Q: The target is the U3 small nucleolar RNA-associated protein 6 N-terminal domain-containing protein from Mesangiospermae: MADVVQYRLEKTLIELEDLERKGIFSRAELAEIVKKRRKFEYSLKRPSPLKQDYLTFIDYEKHLHQLRCLRARSIARELKESGTKKRLKKSVSDDAGILRILGIFRLAVMRFKGDIDLWFRYLEFCREHGHGRMKKV

The starting binder is a nanobody: QVQLQESGGGLVQAGGSLRLSCAVSGITSPIDSVYWYRQAPGKQRELVAIILSNGSTAYADSAKGRFTISRDNTKNTVYLQMDNLKPEDTAVYYCNAFIEMRNYWGQGTQVTVSS

Predicted complex (target, then binder):
């Protein structure tokens, strides 16, 4: 029961280590993130997960991504004001939040294939973030 | 039944202050994290401030230095103190809270800042 969920959580380890290295989250905050992600992953493994279980997990990850962005901007401002040349480097964690949300959406639409509202939410998210990613090419 | 009720909005002159409250009722578990959003007419909803369960905070650039988010766990209430208000702060303000792995929204409170 827990093996698949634990495997998914371990795949995010590189992202979490990067966030700690950047000073964006403390070790205690990262432990809480892992704990909450575990609870969400288990809710999706119940025999009859609800559409709301997926949407709530997506909302959690969206808020986490927004918090990451706000803290990263604050650190960048402090580095600039201190007169240091050092900057936060672009790394694997910069895009990980968006990719994770897309992954949860994909699981949701595969579970509820006939749900038009869910497909619309997924496509809108892809348009907002996939369009921007394609423009980077 | 979990309910979030915002209050404290109203009309205020530029330079003034308001304190918004988000009172949470119907819960048996502590409030986890709380987010204040705002939405001005014709604009997209934007994040203003965050407070986590451990009390740490984060602010949007537009709010930093003027707004303070805080929480009172004994009253299950989260506050947004807004100082030095400007006409561009005019919006409907919403609280959003995570409780027991569920996401809840309030109905919003209108803040209007006149010159």
């Amino acid at each position: 029961m827990a093996d698949v969920v634990q495997y998914r959580l371990e795949k995010t380890l590189i992202e979490l280590e990067d966030l700690e290295r950047k000073g964006i989250f403390s070790r205690a905050e990262l432990a809480e993130i892992v704990k909450k992600r575990r609870k969400f992953e288990y809710s999706l493994k119940r025999p009859s997960p609800l559409k709301q279980d997926y949407l709530t997990f997506i909302d959690y990850e969206k808020h986490l991504h927004q918090l990451r962005c706000l803290r990263a901007r604050s650190i960048a401002r402090e580095l600039k004001e201190s007169g240091t040349k050092k900057r936060l480097k672009k790394s694997v964690s910069d895009d990980a939040g968006i990719l994770r949300i897309l992954g949860i959406f994909r699981l949701a639409v595969m579970r509820f294939k006939g749900d038009i509202d869910l497909w619309f939410r997924y496509l809108e998210f892809c348009r907002e973030h996939g369009h921007g990613r394609m423009k980077k090419v | 039944q979990v309910q979030l009720q915002e209050s404290g909005g109203g009309l205020v002159q530029a330079g003034g202050s308001l304190r918004l409250s988000c009172a949470v009722s119907g819960i048996t578990s502590p409030i986890d994290s709380v987010y204040w959003y705002r939405q001005a007419p014709g604009k997209q909803r934007e994040l203003v401030a965050i407070i986590l369960s451990n009390g740490s905070t984060a602010y949007a650039d537009s709010a930093k230095g003027r707004f303070t988010i805080s929480r009172d766990n004994t009253k299950n209430t989260v506050y947004l103190q807004m100082d030095n208000l400007k006409p561009e702060d005019t919006a409907v303000y919403y609280c959003n809270a995570f409780i027991e792995m569920r996401n809840y929204w309030g109905q919003g409170t209108q803040v209007t800042v006149s010159s």

How does it sit?

A: Every structure and outcome here is a computed prediction, with nothing measured experimentally. Numbering is sequential along each chain, not an antibody scheme.

The nanobody lies across target helices. Its Tyr35, Tyr37 and Phe98 surround target His63, its Ile50 and Leu52 cover target Leu67, and its Met101 rests against target Lys39 and Phe40. Binder Ser56 and Asn103 hydrogen-bond to target Glu29 and Asp59, respectively. Salt bridges join binder Asp32 to target Lys36, and binder Asp61 to target Arg73 and Arg77.

Q: What does changing binder Asn103 to Asp, in CDR3, do?

A: The variant ranks far worse than the start. Asn103 hydrogen-bonds to target Asp59, so the substitution would put two negative charges together. Repulsion is plausible, but there is no reliable pose to check it against.

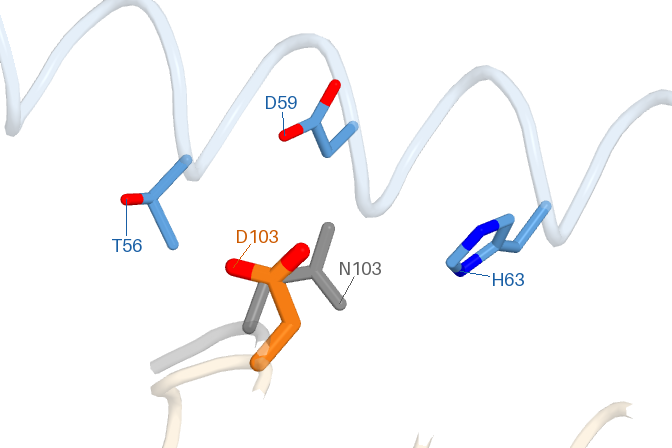
Binder Asn103 (gray) to Asp (orange), with target Thr56, Asp59 and His63 in blue. Dashes in these pictures mark polar contacts in a single prediction; some don't hold up in repeat predictions, and the text doesn't count them.

Q: And binder Tyr35 to Thr, in CDR1?

A: It is a far poorer predicted binder. The tyrosine ring lies against target His63, and threonine is probably too short to replace it, though the variant cannot be placed with confidence.

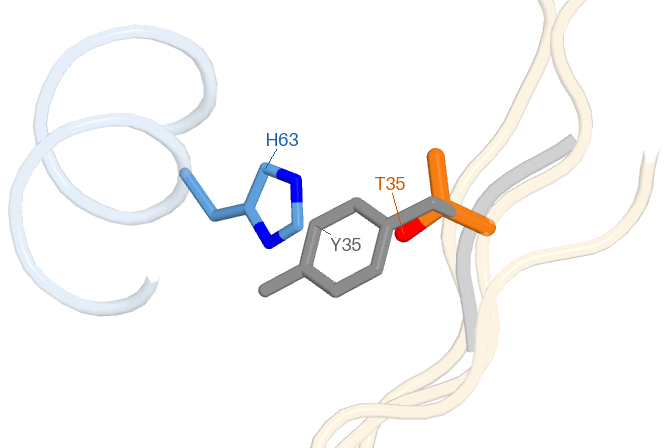
Binder Tyr35 to Thr beside target His63, with the variant laid onto the earlier pose.

Q: What about binder Asn54 to His, in CDR2?

A: It ranks about the same. Asparagine only grazes target Glu29, whereas histidine leans against it and forms a hydrogen bond. The added contact brings no evident benefit, so the start remains the running best.

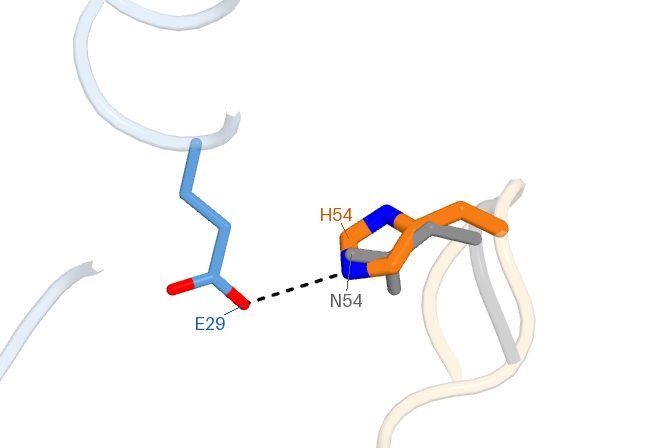
Binder Asn54 to His, with target Glu29.

Q: Suppose the binder takes Leu52 to Phe in CDR2 together with Arg102 to Ser in CDR3?

A: That pair is inferior by the score. Position 52 still meets target Leu67, and position 102 still just brushes target Thr56. Elsewhere, binder Tyr37 and Asn96 gain contacts with target His63, but Tyr37 loses its hydrogen bond to target Gln66 and binder Phe98 leaves target Asp59. This variant cannot separate the two substitutions.

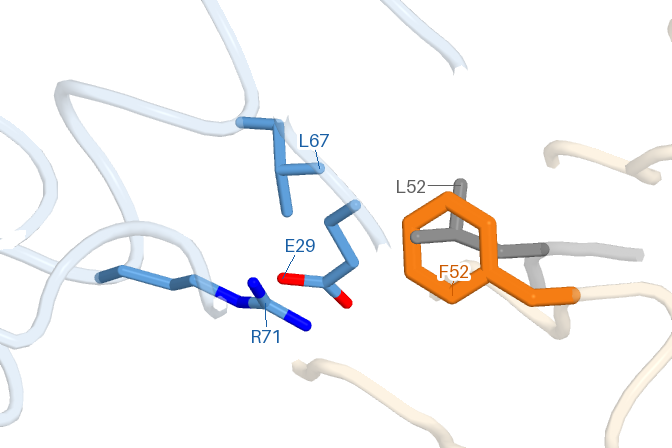
Binder Leu52 to Phe, with target Glu29, Leu67 and Arg71.

Q: How does binder Ile50 to Val, in CDR2, fare?

A: It ranks better and becomes the running best. Isoleucine touches target Leu67 and Leu70, while valine keeps only Leu67. Binder Tyr37 gives up its hydrogen bond to target Gln66 and settles against target His63, and binder Leu52 and Asp61 gain packing with target Glu29 and Arg77, respectively. A smaller, still hydrophobic side chain may let its neighbours seat more closely.

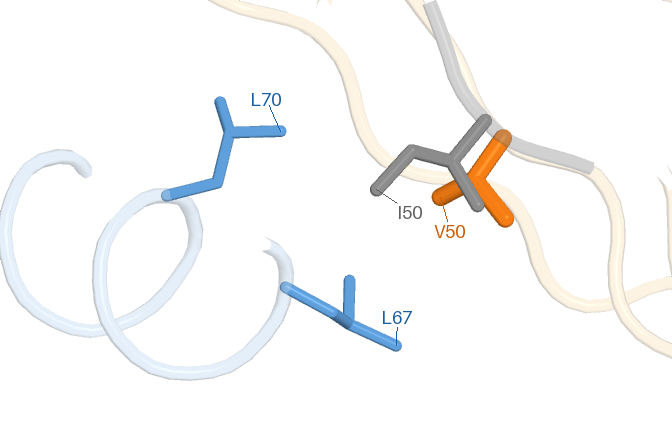
Binder Ile50 to Val, with target Leu67 and Leu70.

Q: With Val50 in place, what about binder Asn103 to Val?

A: This is predicted to strengthen binding, and it is carried forward. In this background the asparagine simply rests against target Asp59. Valine keeps that contact and adds target His63, while binder Phe98 reaches target Lys36. A compact, uncharged side chain seems to fit well beside the target's acid.

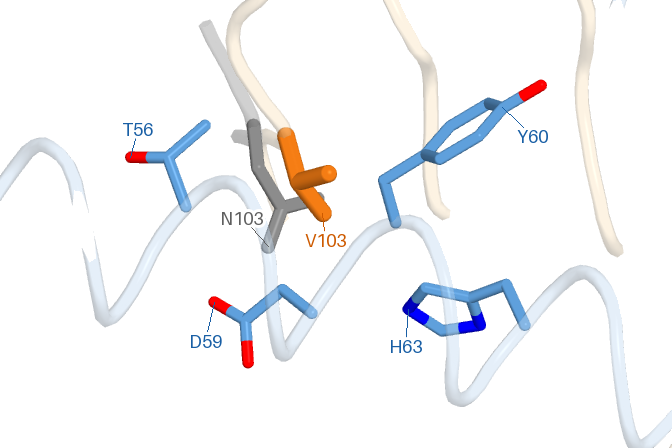
Binder Asn103 to Val, with target Thr56, Asp59, Tyr60 and His63.

Q: What happens with binder Tyr35 to Pro?

A: The variant ranks far worse. The nanobody adopts another pose, with proline against target Leu123 where tyrosine meets target His63. Proline removes the aromatic ring and constrains the backbone, and either could upset the original fit.

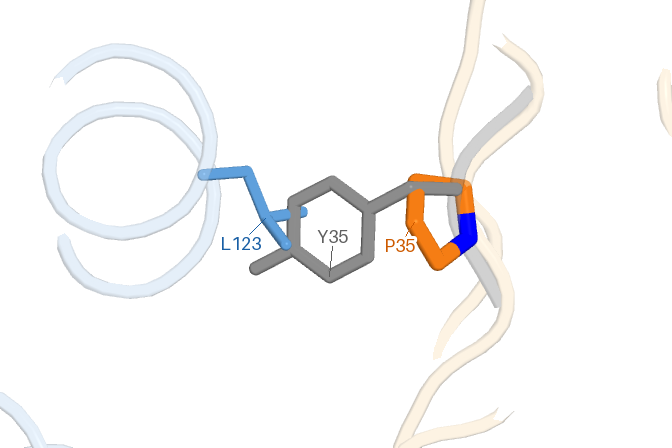
Binder Tyr35 to Pro near target Leu123, with the old binder laid onto the new pose.

Q: And binder Phe98 to Tyr, in CDR3?

A: It is predicted to weaken binding greatly. Phenylalanine nestles among target Lys36, Phe40 and Tyr60, but tyrosine retains only Tyr60. Binder Met101 also loses target Lys36, and binder Val103 and Trp105 lose target His63. The added hydroxyl probably fits badly in this largely nonpolar niche and shifts the loop, which new framework contacts do not offset.

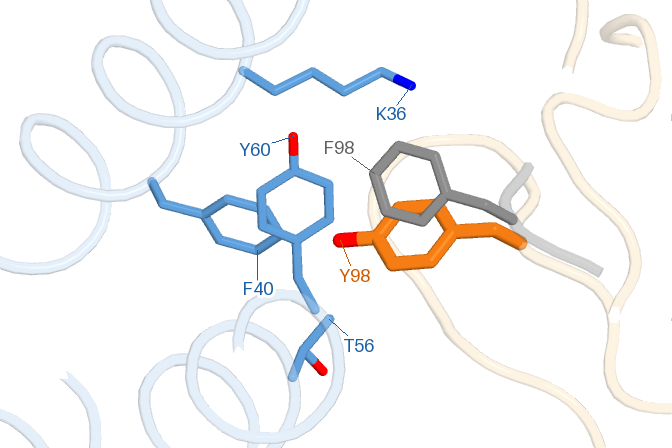
Binder Phe98 to Tyr, with target Lys36, Phe40, Thr56 and Tyr60.

Q: What does binder Leu52 to Glu do?

A: It makes a far poorer predicted binder. Glutamate forms a salt bridge with target Lys36 but abandons leucine's contacts with target Glu29 and Leu67. Binder Val50 also leaves Leu67, and binder Ser56 loses its hydrogen bond to Glu29. A negative charge likely suits neither the target's leucine nor its acid.

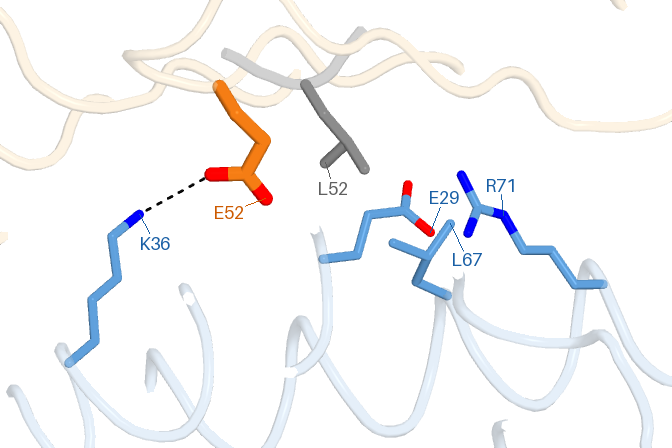
Binder Leu52 to Glu, with target Glu29, Lys36, Leu67 and Arg71.

Q: How about binder Ala58 to Val, in CDR2?

A: It ranks worse. Valine presses against target Leu67, Leu70 and Arg71, which alanine only skims. However, binder Leu52 and Ser56 lose their contacts with target Glu29, and binder Val103 loses target His63. The extra bulk may prop the surfaces apart.

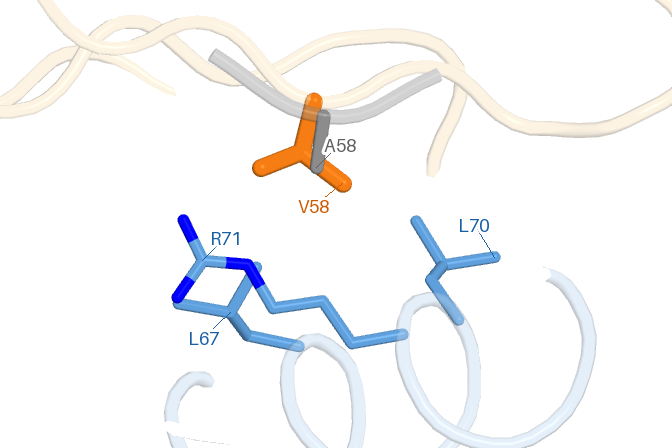
Binder Ala58 to Val, with target Leu67, Leu70 and Arg71.

Q: What if the binder combines Tyr59 to Phe in CDR2 with Asn96 to Asp in CDR3?

A: The variant is superior by the score, and both substitutions join the running best. Position 59 stays in marginal contact with target Leu70, and position 96 still touches and hydrogen-bonds to target His63. That histidine loses a hydrogen bond with binder Tyr37 and contact with binder Trp105. The contacts do not explain the gain, and neither substitution can be credited alone.

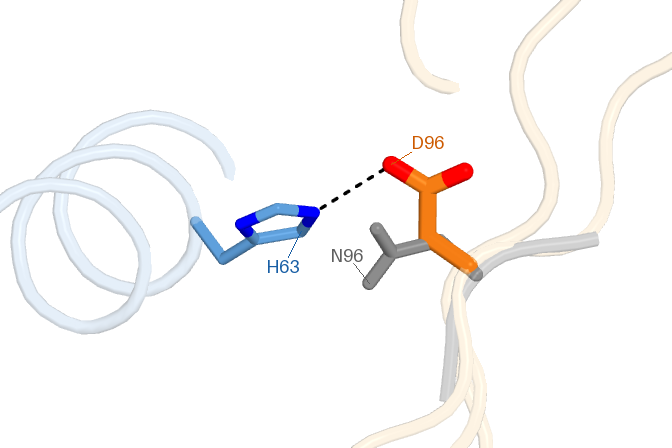
Binder Asn96 to Asp, with target His63.

Q: And binder Tyr35 to Thr together with Val50 to Tyr?

A: This combination ranks far worse, and the pose changes. Thr35 hardly reaches target His63, while position 50 moves from target Leu67 to Gln66. Removing one ring and adding another could each disturb the fit.

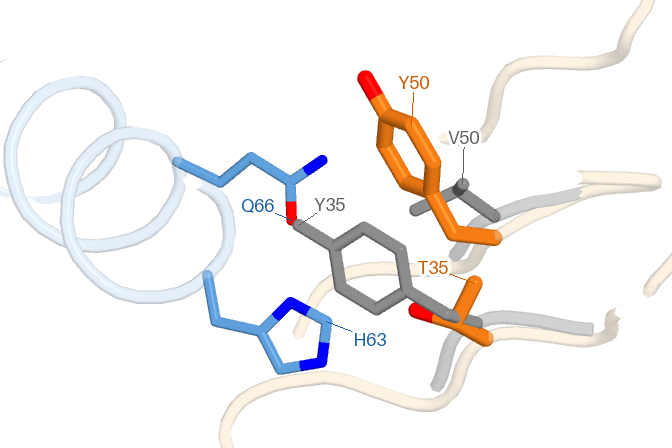
Binder Tyr35 to Thr and Val50 to Tyr near target His63 and Gln66, with the old binder laid onto the new pose.

Q: What about binder Tyr35 to Thr alone, on the running best?

A: It is far inferior by the score, as it is in the starting background. Again no dependable pose emerges, which supports the inference that the ring against target His63 anchors the nanobody.

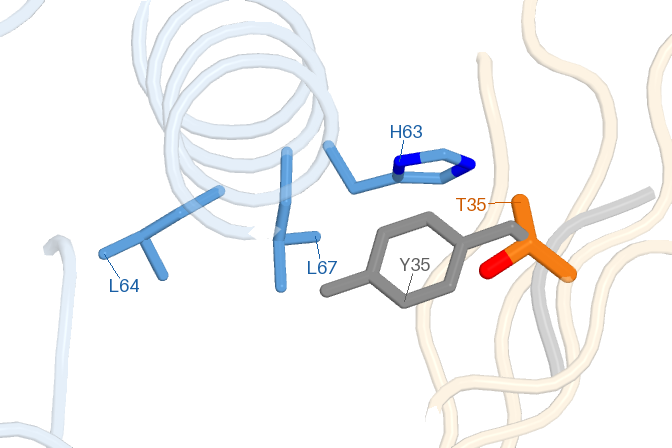
Binder Tyr35 to Thr near target His63, Leu64 and Leu67, with the variant laid onto the earlier pose.

Q: How does binder Leu52 to Tyr compare?

A: Predicted binding weakens sharply. Tyrosine still touches target Glu29 and Leu67, but binder Ser56 loses its hydrogen bond to Glu29 and binder Met101 leaves target Lys36. Binder Arg102 gains contact with target Gln52 and a salt bridge to target Asp53, without making up the difference. The ring may be too bulky here.

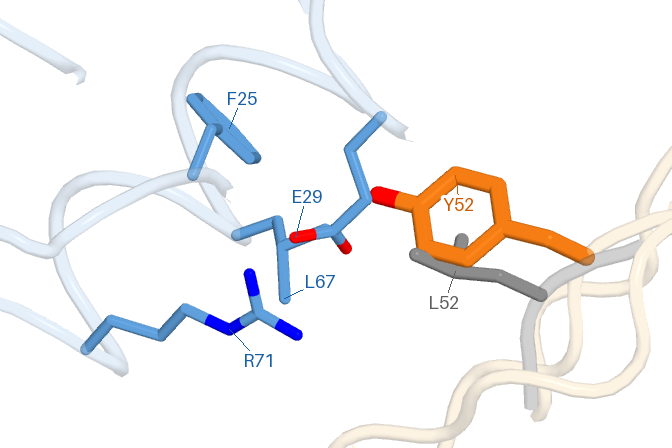
Binder Leu52 to Tyr, with target Phe25, Glu29, Leu67 and Arg71.

Q: And binder Val50 to Asp?

A: It is a far poorer predicted binder. Aspartate remains against target Leu67, so the likely cost is burying a charge on a hydrophobic surface. Binder Met101 also loses target Lys36, although binder Tyr35 and Phe98 gain contacts.

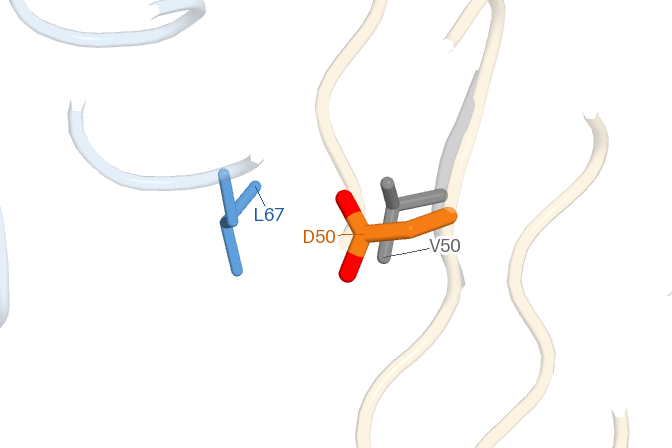
Binder Val50 to Asp, with target Leu67.

Q: What happens on returning binder Val103 to Asn?

A: The ranking is essentially unchanged, and Val103 stays. Valine touches target Asp59, whereas asparagine touches target His63, and binder Tyr37 regains its hydrogen bond to that histidine. Valine's earlier advantage apparently depends on the background, which now includes binder Phe59 and Asp96.

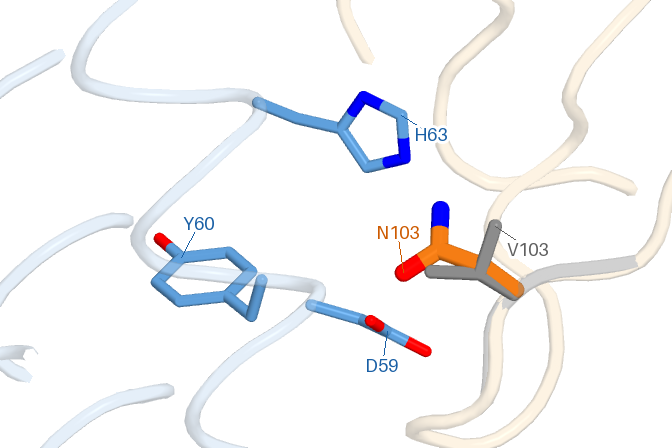
Binder Val103 to Asn, with target Asp59, Tyr60 and His63.

Q: What about binder Leu52 to Phe by itself?

A: It ranks worse. Phenylalanine keeps target Leu67 but loses target Glu29. Binder Val50 comes off Leu67, and binder Ser56 loses its hydrogen bond to Glu29. As with tyrosine, a ring seems to displace neighbours that leucine accommodates.

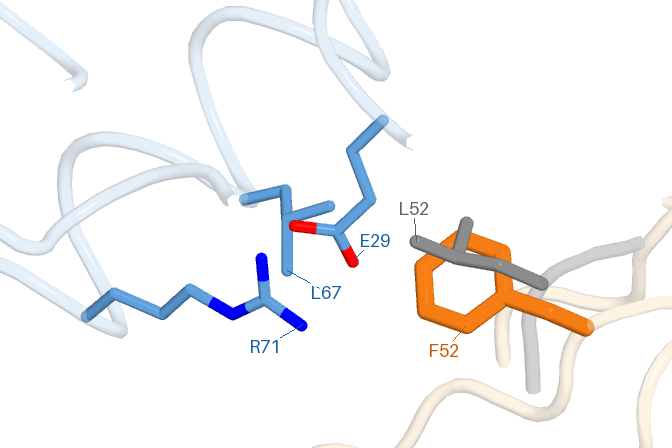
Binder Leu52 to Phe, with target Glu29, Leu67 and Arg71.

Q: Which design is best overall?

A: The nanobody carrying Ile50 to Val, Tyr59 to Phe, Asn96 to Asp and Asn103 to Val. It ranks far better than the start, and its interface is predicted with confidence.

Its sequence is: QVQLQESGGGLVQAGGSLRLSCAVSGITSPIDSVYWYRQAPGKQRELVAVILSNGSTAFADSAKGRFTISRDNTKNTVYLQMDNLKPEDTAVYYCDAFIEMRVYWGQGTQVTVSS

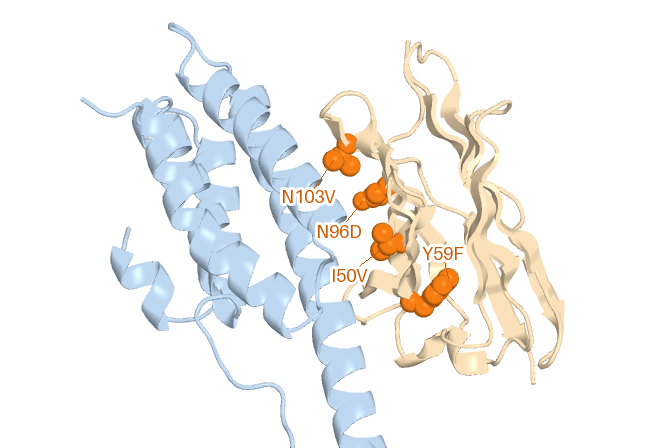
The final complex, with the target pale blue, the binder pale orange and side chains that differ from the start as orange spheres.

Q: What does this target want from a binder?

A: The predictions favor close, carefully sized packing in three areas. At target His63, they favor the aromatic ring of binder Tyr35, with Tyr37 and a hydrogen-bonding residue at 96 alongside. Binder Asp96 is supported only as a pair with Phe59. At target Leu67, they favor modest aliphatic side chains: binder Val50 and Leu52, with a small Ala58 nearby. Among target Lys36, Phe40 and Tyr60, they favor the nonpolar ring of binder Phe98, flanked by Met101.

Binder position 103, beside target Asp59, does best uncharged, as valine or asparagine. Around these areas, the final model has polar links from binder Asp32, Ser56, Asp61 and Lys64 to target Lys36, Glu29, Arg77 and Glu78, respectively, though no variant tests them directly.

On the binder, the predictions argue against acids at 50, 52 or 103, rings at 52, extra bulk at 58, a hydroxyl on the ring at 98, and losing the ring at 35. They tend to favor side chains that leave their neighbours seated over ones that merely add a contact.